The target is a bacterial response regulatory domain-containing protein, possibly one domain of it: MSDTSSIRILTVDDHKMFREGLAMVLATQPDMDLVAQATNGREAIQQFRQHRPDITLMDLQMPEMNGLQAMVAIRKEFPDAKIIILTTYESDVGDALKLGARAYLLKTQLDKELLGTIRAVQAGPGS

The starting minibinder is: SREEVFERLARLLRERGVDDESVEILLIFARILFRENGGGEDERSQEKIIRFVRKFIERYRRQ

Modelled complex:
């Protein structure tokens, strides 16, 4: 069932069906474990503190506190946090990378990039 | 063809009352599963995708 070498993942997105789809896909991967879900930026920070995930998949467009604000807050407290930004729009790419995202994925391109990017970010540079 | 399968899936979802954004979301994840199961070459891989779609629709309707 759970694997001691599994990549521990937090997902952050305010869209219920997107969270459901992510959870269902991640469950099919033996090396991945969805340890928490958050529906907004404040909850993302709380869930990160509690679960200390290996990878955080962070949606940018959320009410109240957007994903960039949440990423900055998490990285201030946990400088080594590995955050992958997910978004519908390319316009946010530059800011996400400058603020420390490990990767930036368009939601329309997840079919090709999601699982490989999770694995690449987990392995880190030099792998 | 693969593209025709996903186009038919999108139509079925819309006929079941699934909004356009949720249809796009389901198709994203269905395509991931399609790639992970060798492009749907065997019947078990296709059955996994169909079960995923069925569960997605069930969860959509229960919200």
């Amino acid at each position: 069932m759970s694997d001691t070498s599994s990549i521990r993942i937090l997902t952050v997105d305010d869209h219920k069906m997107f969270r459901e789809g992510l959870a269902m896909v991640l469950a099919t991967q033996p090396d991945m474990d969805l340890v928490a879900q958050a529906t907004n930026g404040r909850e993302a920070i709380q869930q990160f503190r509690q679960h200390r995930p290996d990878i955080t998949l962070m949606d940018l467009q959320m009410p109240e506190m957007n994903g960039l604000q949440a990423m900055v807050a998490i990285r201030k407290e946990f400088p080594d946090a590995k955050i992958i930004i997910l978004t519908t729009y390319e316009s946010d790419v530059g800011d996400a990378l400058k603020l420390g995202a490990r990767a930036y994925l368009l939601k329309t391109q997840l079919d090709k990039e999601l699982l490989g990017t999770i694995r690449a970010v987990q392995a880190g540079p030099g792998s | 063809s693969r593209e025709e399968v996903f186009e038919r899936l999108a139509r079925l979802l819309r006929e079941r009352g699934v909004d356009d954004e949720s249809v796009e979301i389901l198709l994203i994840f269905a395509r991931i599963l399609f790639r992970e199961n060798g492009g749907g070459e065997d019947e078990r891989s296709q059955e996994k995708i169909i079960r995923f779609v069925r569960k997605f629709i069930e969860r959509y309707r229960r919200q």

Every complex described here is a computer model, and every binding outcome is a prediction rather than a measurement.

## Trial 1

Would swapping the starting design for the S22D, I32T variant improve predicted binding? No, it is a setback. Both mutations lie in the binder's second helix. S22 only grazes the target's H15 and M17, whereas D22 hydrogen-bonds to H15. But I32 rests against a largely hydrophobic target patch of V25, L110, D111, L114 and L115, and the smaller, polar threonine keeps only V25. The lost packing probably outweighs the new bond.

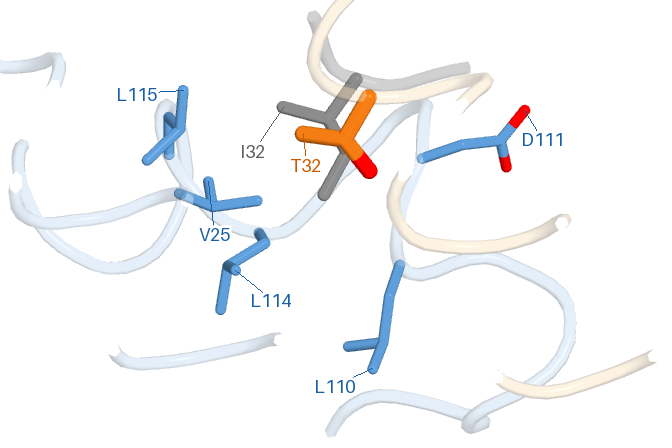
I32T beside the target's V25, L110, D111, L114 and L115, with the old side chain gray, the new one orange and target residues blue. The close-ups each come from a single predicted structure, whose polar contacts are dashed; the discussion ignores those that don't recur across predictions.

## Trial 2

Could I32T with F56L strengthen binding? No, the model predicts a large drop. T32 again gives up the target's leucines, holding just V25 and D111. In the third helix, F56 touches the target's M17, while L56 lies against E20, G21 and M24 instead. Threonine at 32 is common to both setbacks, making it the likelier culprit.

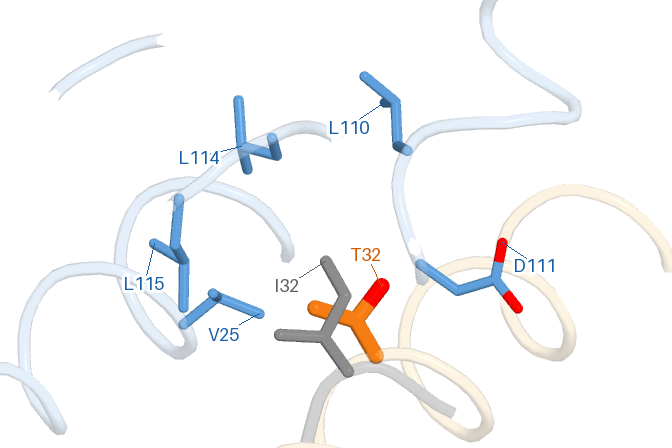
I32T among the target's V25, L110, D111, L114 and L115.

## Trial 3

Up, down or flat: where do F56L and Y60V take predicted binding? Up, and this variant becomes the current lead. L56 keeps the target's M17 and adds E20, G21 and M24. Where Y60 meets only M17, V60 also touches K16 and E20, and its backbone hydrogen-bonds to K16. The binder's I32 slips off L114 and L115, but its L26 gains M17 and its I28 gains K107. Trading bulky rings for compact aliphatic side chains may let the third helix settle closer, though neither mutation can be credited alone.

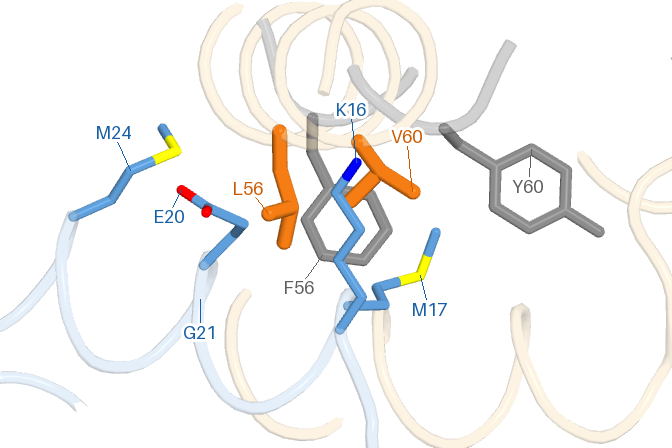
F56L and Y60V against the target's K16, M17, E20, G21 and M24.

## Trial 4

Would the F29S, E36R variant be a better predicted binder than the current lead? No, it is a major setback, and the model cannot place it reliably on the target. In the lead's second helix, F29 covers the target's F18, G21, L22 and V25, while E36 hydrogen-bonds to Q29 and touches L115. Serine is probably too small to fill the ring's place, and arginine reverses the charge at 36. Either could contribute.

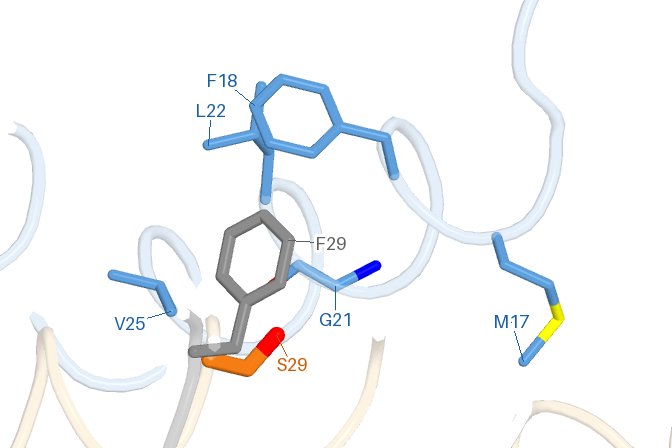
F29S with the target's M17, F18, G21, L22 and V25.

## Trial 5

Might R35F and L56M tighten the modelled interaction? No, they likely weaken it greatly. R35, in the second helix, lies against the target's K112, whereas F35 only brushes D111. M56 retains M17 but lets go of E20, G21 and M24. Methionine is hydrophobic too, so leucine's branched shape may matter as much as its oiliness.

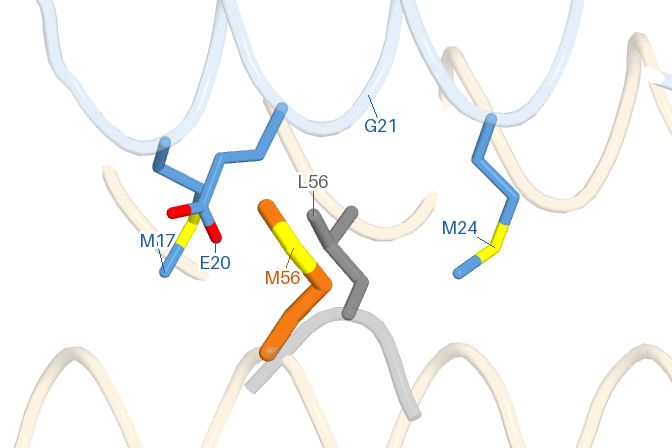
L56M beside the target's M17, E20, G21 and M24.

## Trial 6

Does predicted binding rise, fall or stay flat with I57Y and Q63W? It stays about flat, so the lead is kept. In the third helix, Y57 settles on the target's M17, which I57 hardly reaches. At the binder's tail, Q63 touches K16 but W63 finds no lasting partner, and the binder's V60 loses its backbone bond to K16. The gain and losses may cancel.

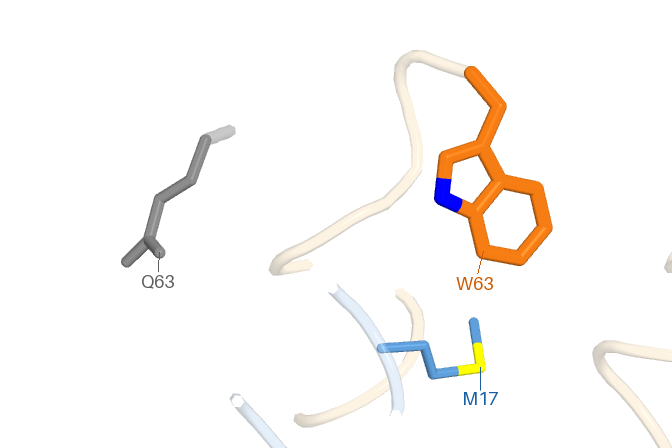
Q63W near the target's M17, with the old binder laid onto the new pose.

## Trial 7

Would trading the current lead for the L26Y, I32V variant improve the prediction? No, it is a large step back. Both second-helix positions keep their target partners: M17 for Y26, and V25, L110 and D111 for V32. The losses appear elsewhere, as the binder's E21 drops its hydrogen bond to H15, its L56 leaves M17 and its V60 stops packing against K16. A bigger residue at 26 and a smaller one at 32 may shift how the binder sits.

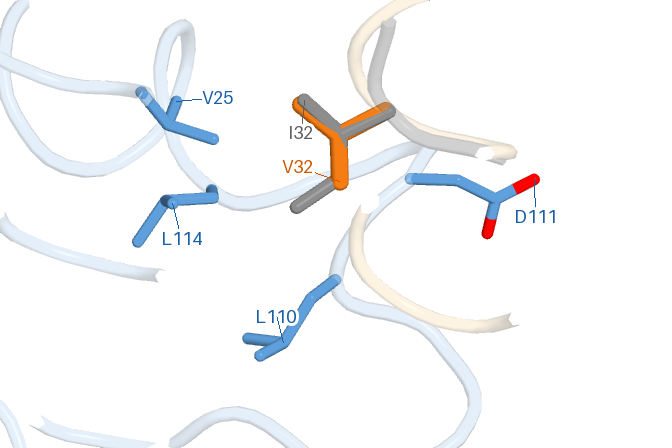
I32V facing the target's V25, L110, D111 and L114.

## Trial 8

Could I28T and L56K boost binding? No, they are predicted to reduce it sharply, and no trustworthy complex emerges. The lead's I28, in the second helix, leans on the target's K107 and L110, and threonine offers less nonpolar surface. Lysine at 56 might seem a partner for the target's E20, but it also brings a charge toward M17 and M24, a plausible cost.

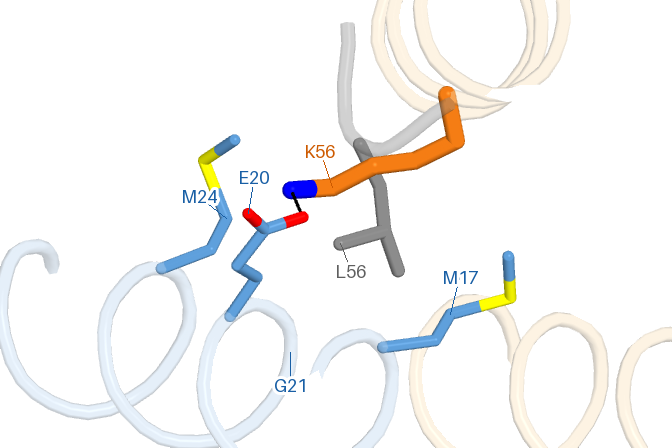
L56K with the target's M17, E20, G21 and M24.

## Trial 9

Up, down or flat: what do L56Y and V60A do to modelled binding? Down, by a lot. Y56 touches only the target's M17, just as the original phenylalanine does. A60 loses steady contact with K16, M17 and E20, including the backbone bond. One side chain appears too bulky to nestle in and the other too short to reach.

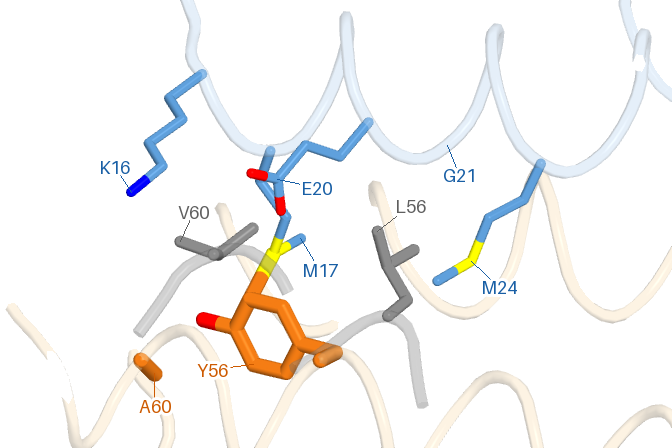
L56Y and V60A opposite the target's K16, M17, E20, G21 and M24.

## Trial 10

Would the I32M, L56Q variant improve on the lead's predicted binding? No, it falls far behind. The longer M32 keeps the target's V25, L110 and D111 and adds L114. Polar Q56, however, only skims E20, and the binder's I28 and R35 lose their contacts. Extra reach at 32 seems unable to offset these losses.

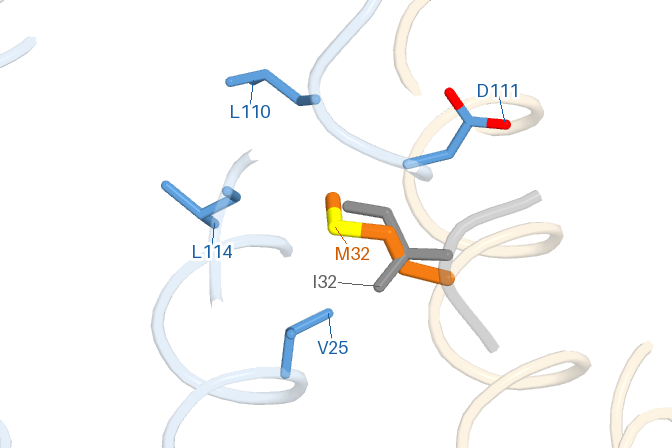
I32M against the target's V25, L110, D111 and L114.

## Trial 11

Can F29S, E36D and L56Y together raise predicted affinity? No, it likely falls steeply, and the binder's placement becomes too uncertain to read contacts from. Aspartate keeps the charge at 36 but shortens the reach toward the target's Q29. F29S and L56Y, both seen in earlier setbacks, probably disturb the packing on either side of the target's G21.

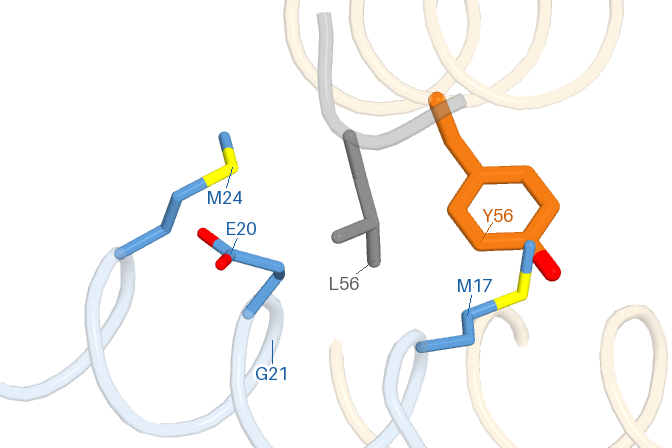
L56Y near the target's M17, E20, G21 and M24, with the variant laid onto the earlier design's pose.

## Trial 12

Which way does predicted binding move with I28V, F29P and R59A? Far down. V28 keeps the target's L110 but not K107. P29 touches only G21, giving up F18, L22 and V25, and proline may also distort the helix. In the third helix, A59 forfeits arginine's salt bridge to the target's E20 and its contact with M24. Every mutation removes something, so the blame cannot be divided.

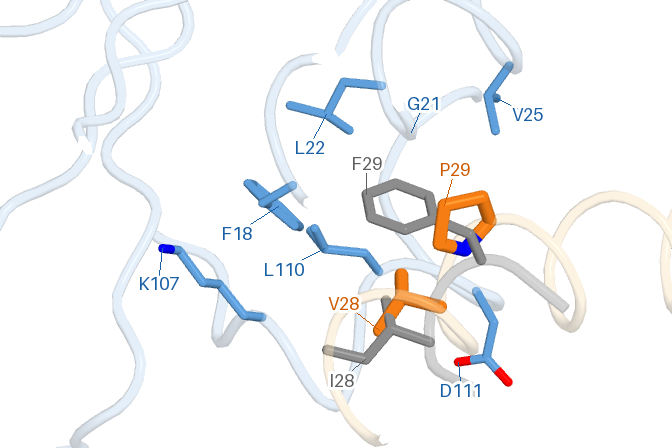
F29P and I28V with the target's F18, G21, L22, V25, K107, L110 and D111.

## Trial 13

Would replacing the current lead with the E21Q, V60I variant help predicted binding? No, it is a severe setback. Q21, in the second helix, still hydrogen-bonds to the target's H15 but no longer packs against it. I60 keeps K16, M17 and E20 but loses the backbone bond to K16. That bond also disappears harmlessly in trial 6, so the missing charge at 21 or crowding at 60 may matter. The contacts alone do not explain so large a drop.

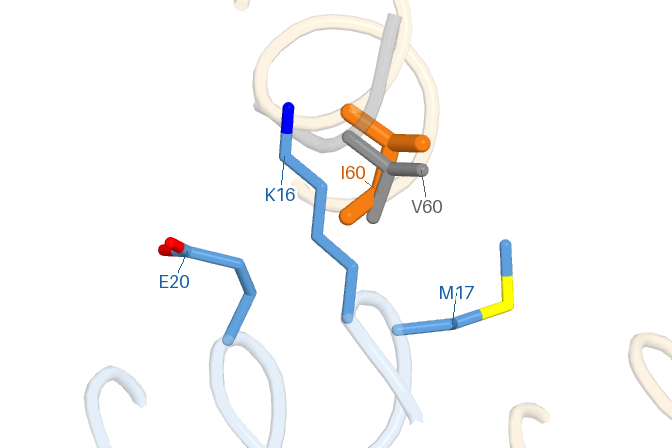
V60I beside the target's K16, M17 and E20.

## Trial 14

Could E36F and L56D strengthen the interaction? No, the prediction is much weaker, with no dependable binding arrangement. Phenylalanine cannot reproduce E36's hydrogen bond to the target's Q29. Aspartate at 56 would bring a negative charge next to the target's E20 while removing leucine's contact surface for M17 and M24, which makes it a strong suspect.

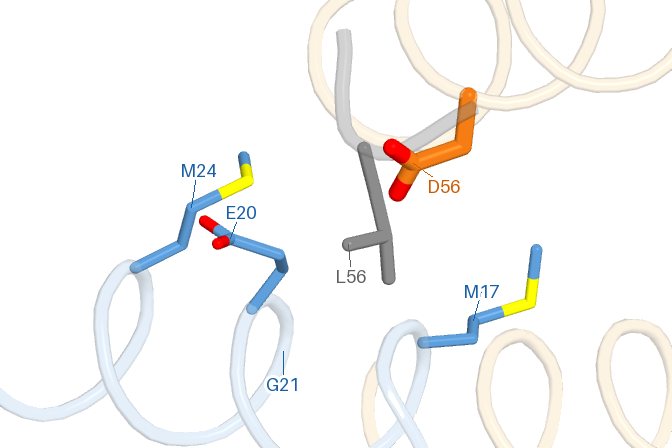
L56D near the target's M17, E20, G21 and M24, with the variant laid onto the earlier design's pose.

## Trial 15

Up, down or flat: how do R2K and S22D affect predicted binding? Up, and both carry forward in a new lead. Position 2, in the first helix, has no steady target contact with either side chain, and D22 touches the target's M17 just as S22 does. The contacts leave this gain unexplained. Still, aspartate is acceptable here, which strengthens the case against I32T in trial 1.

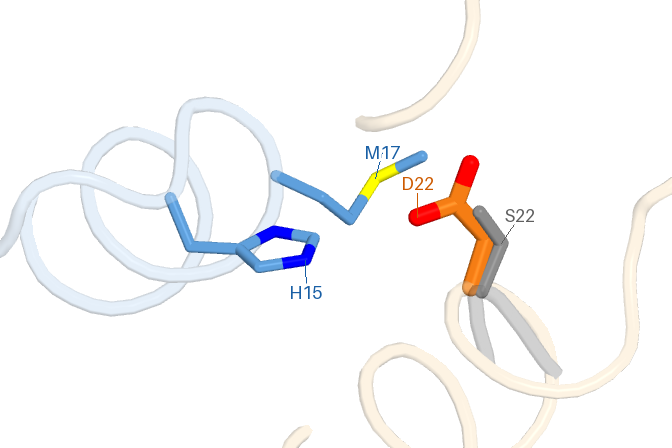
S22D next to the target's H15 and M17.

## Trial 16

Would the D22E, I25L variant outdo the current lead in the model? No, it does far worse. E22 still touches the target's M17, and L25, a helical turn along, keeps isoleucine's partners H15, M17 and F18. The only visible loss is the binder's E21 no longer packing against H15. That hardly accounts for the drop, but this corner may be sensitive to exact side-chain shape.

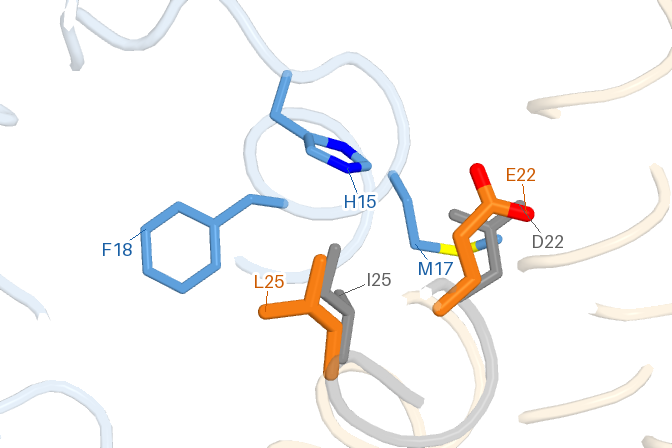
I25L and D22E against the target's H15, M17 and F18.

## Trial 17

Might L33F, R35A and E36I increase affinity? Yes, they are predicted to, and all three join the lead. Position 33, in the second helix, has no lasting target contact before or after. A35 gives up the target's K112 and only grazes D111, while I36 loses the bond to Q29 but keeps L115. The binder's I28 also leaves L110, so the contacts do not show the benefit. Removing a positive charge near K112, or giving L115 a nonpolar neighbour, could be responsible.

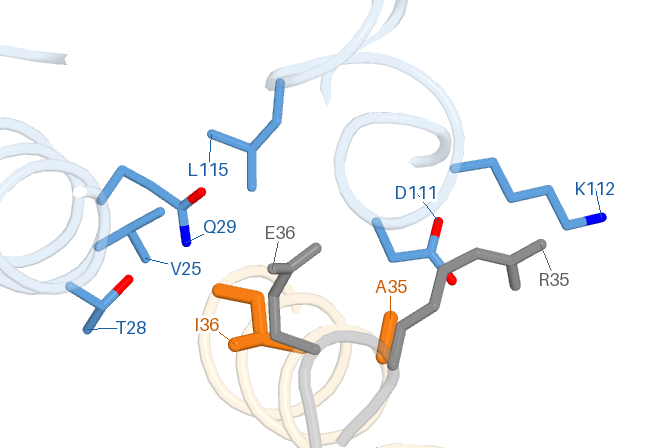
E36I and R35A with the target's V25, T28, Q29, D111, K112 and L115.

## Trial 18

Do F29H and R59N send predicted binding up, down or neither? It is about flat, so the lead stands. H29 keeps the target's F18 and G21, and trades packing on L22 and V25 for hydrogen bonds to the backbone of F18 and L22. N59 replaces the salt bridge to E20 with a hydrogen bond and leaves M24. The binder's Q63 gains a bond to E20 as its V60 loses the one to K16. New polar interactions seem to make up for what is lost.

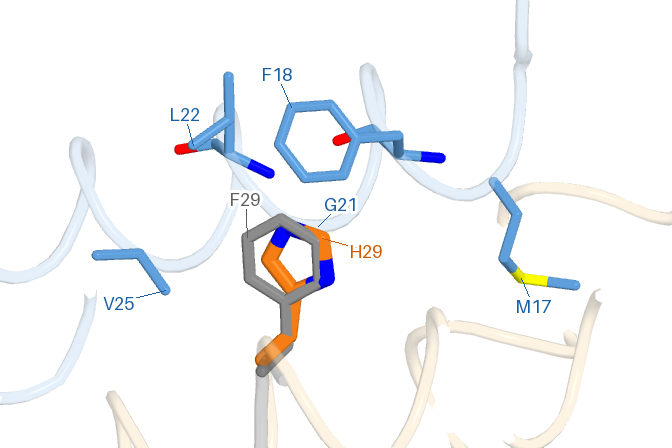
F29H among the target's M17, F18, G21, L22 and V25.

## What this target wants

The best design comes from trial 17 and carries R2K, S22D, L33F, R35A, E36I, F56L and Y60V. Its interface is modelled with confidence, and it is predicted to bind far better than the starting design.

Its sequence is: SKEEVFERLARLLRERGVDDEDVEILLIFARIFFAINGGGEDERSQEKIIRFVRKLIERVRRQ

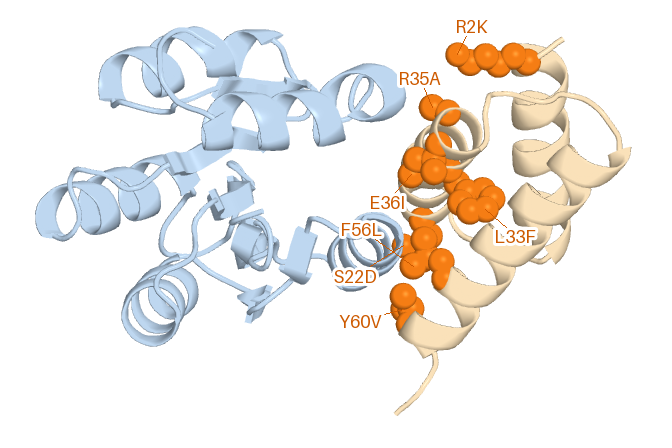
The final complex, with the target pale blue, the binder pale orange and side chains that differ from the start as orange spheres.

The predictions favor a binder whose second and third helices cover the target's surface from H15 to V25 and extend to L110 and L115. Because mutations are always combined, these preferences are inferences.

On the second helix, they favor E21, D22 and I25 around the target's H15, M17 and F18, where even conservative swaps accompany large losses, with L26 on M17 and I28 toward K107. Position 29 suits a ring over the target's F18 and G21: phenylalanine, or histidine when paired with N59. Isoleucine fares best at 32, against the target's V25 and L110. At the helix end, F33, A35 and I36 are favored as a set.

On the third helix, they favor leucine at 56, spanning the target's M17, E20, G21 and M24, together with a compact valine at 60 beside K16. Position 59 suits a side chain that can form a salt bridge or hydrogen bond with the target's E20.

The modelled results argue against serine or proline at 29, threonine at 32, and aromatic, polar or charged residues at 56. Hydrophobicity alone does not appear sufficient, since variants with methionine at 56, or alanine or isoleucine at 60, also fall well behind.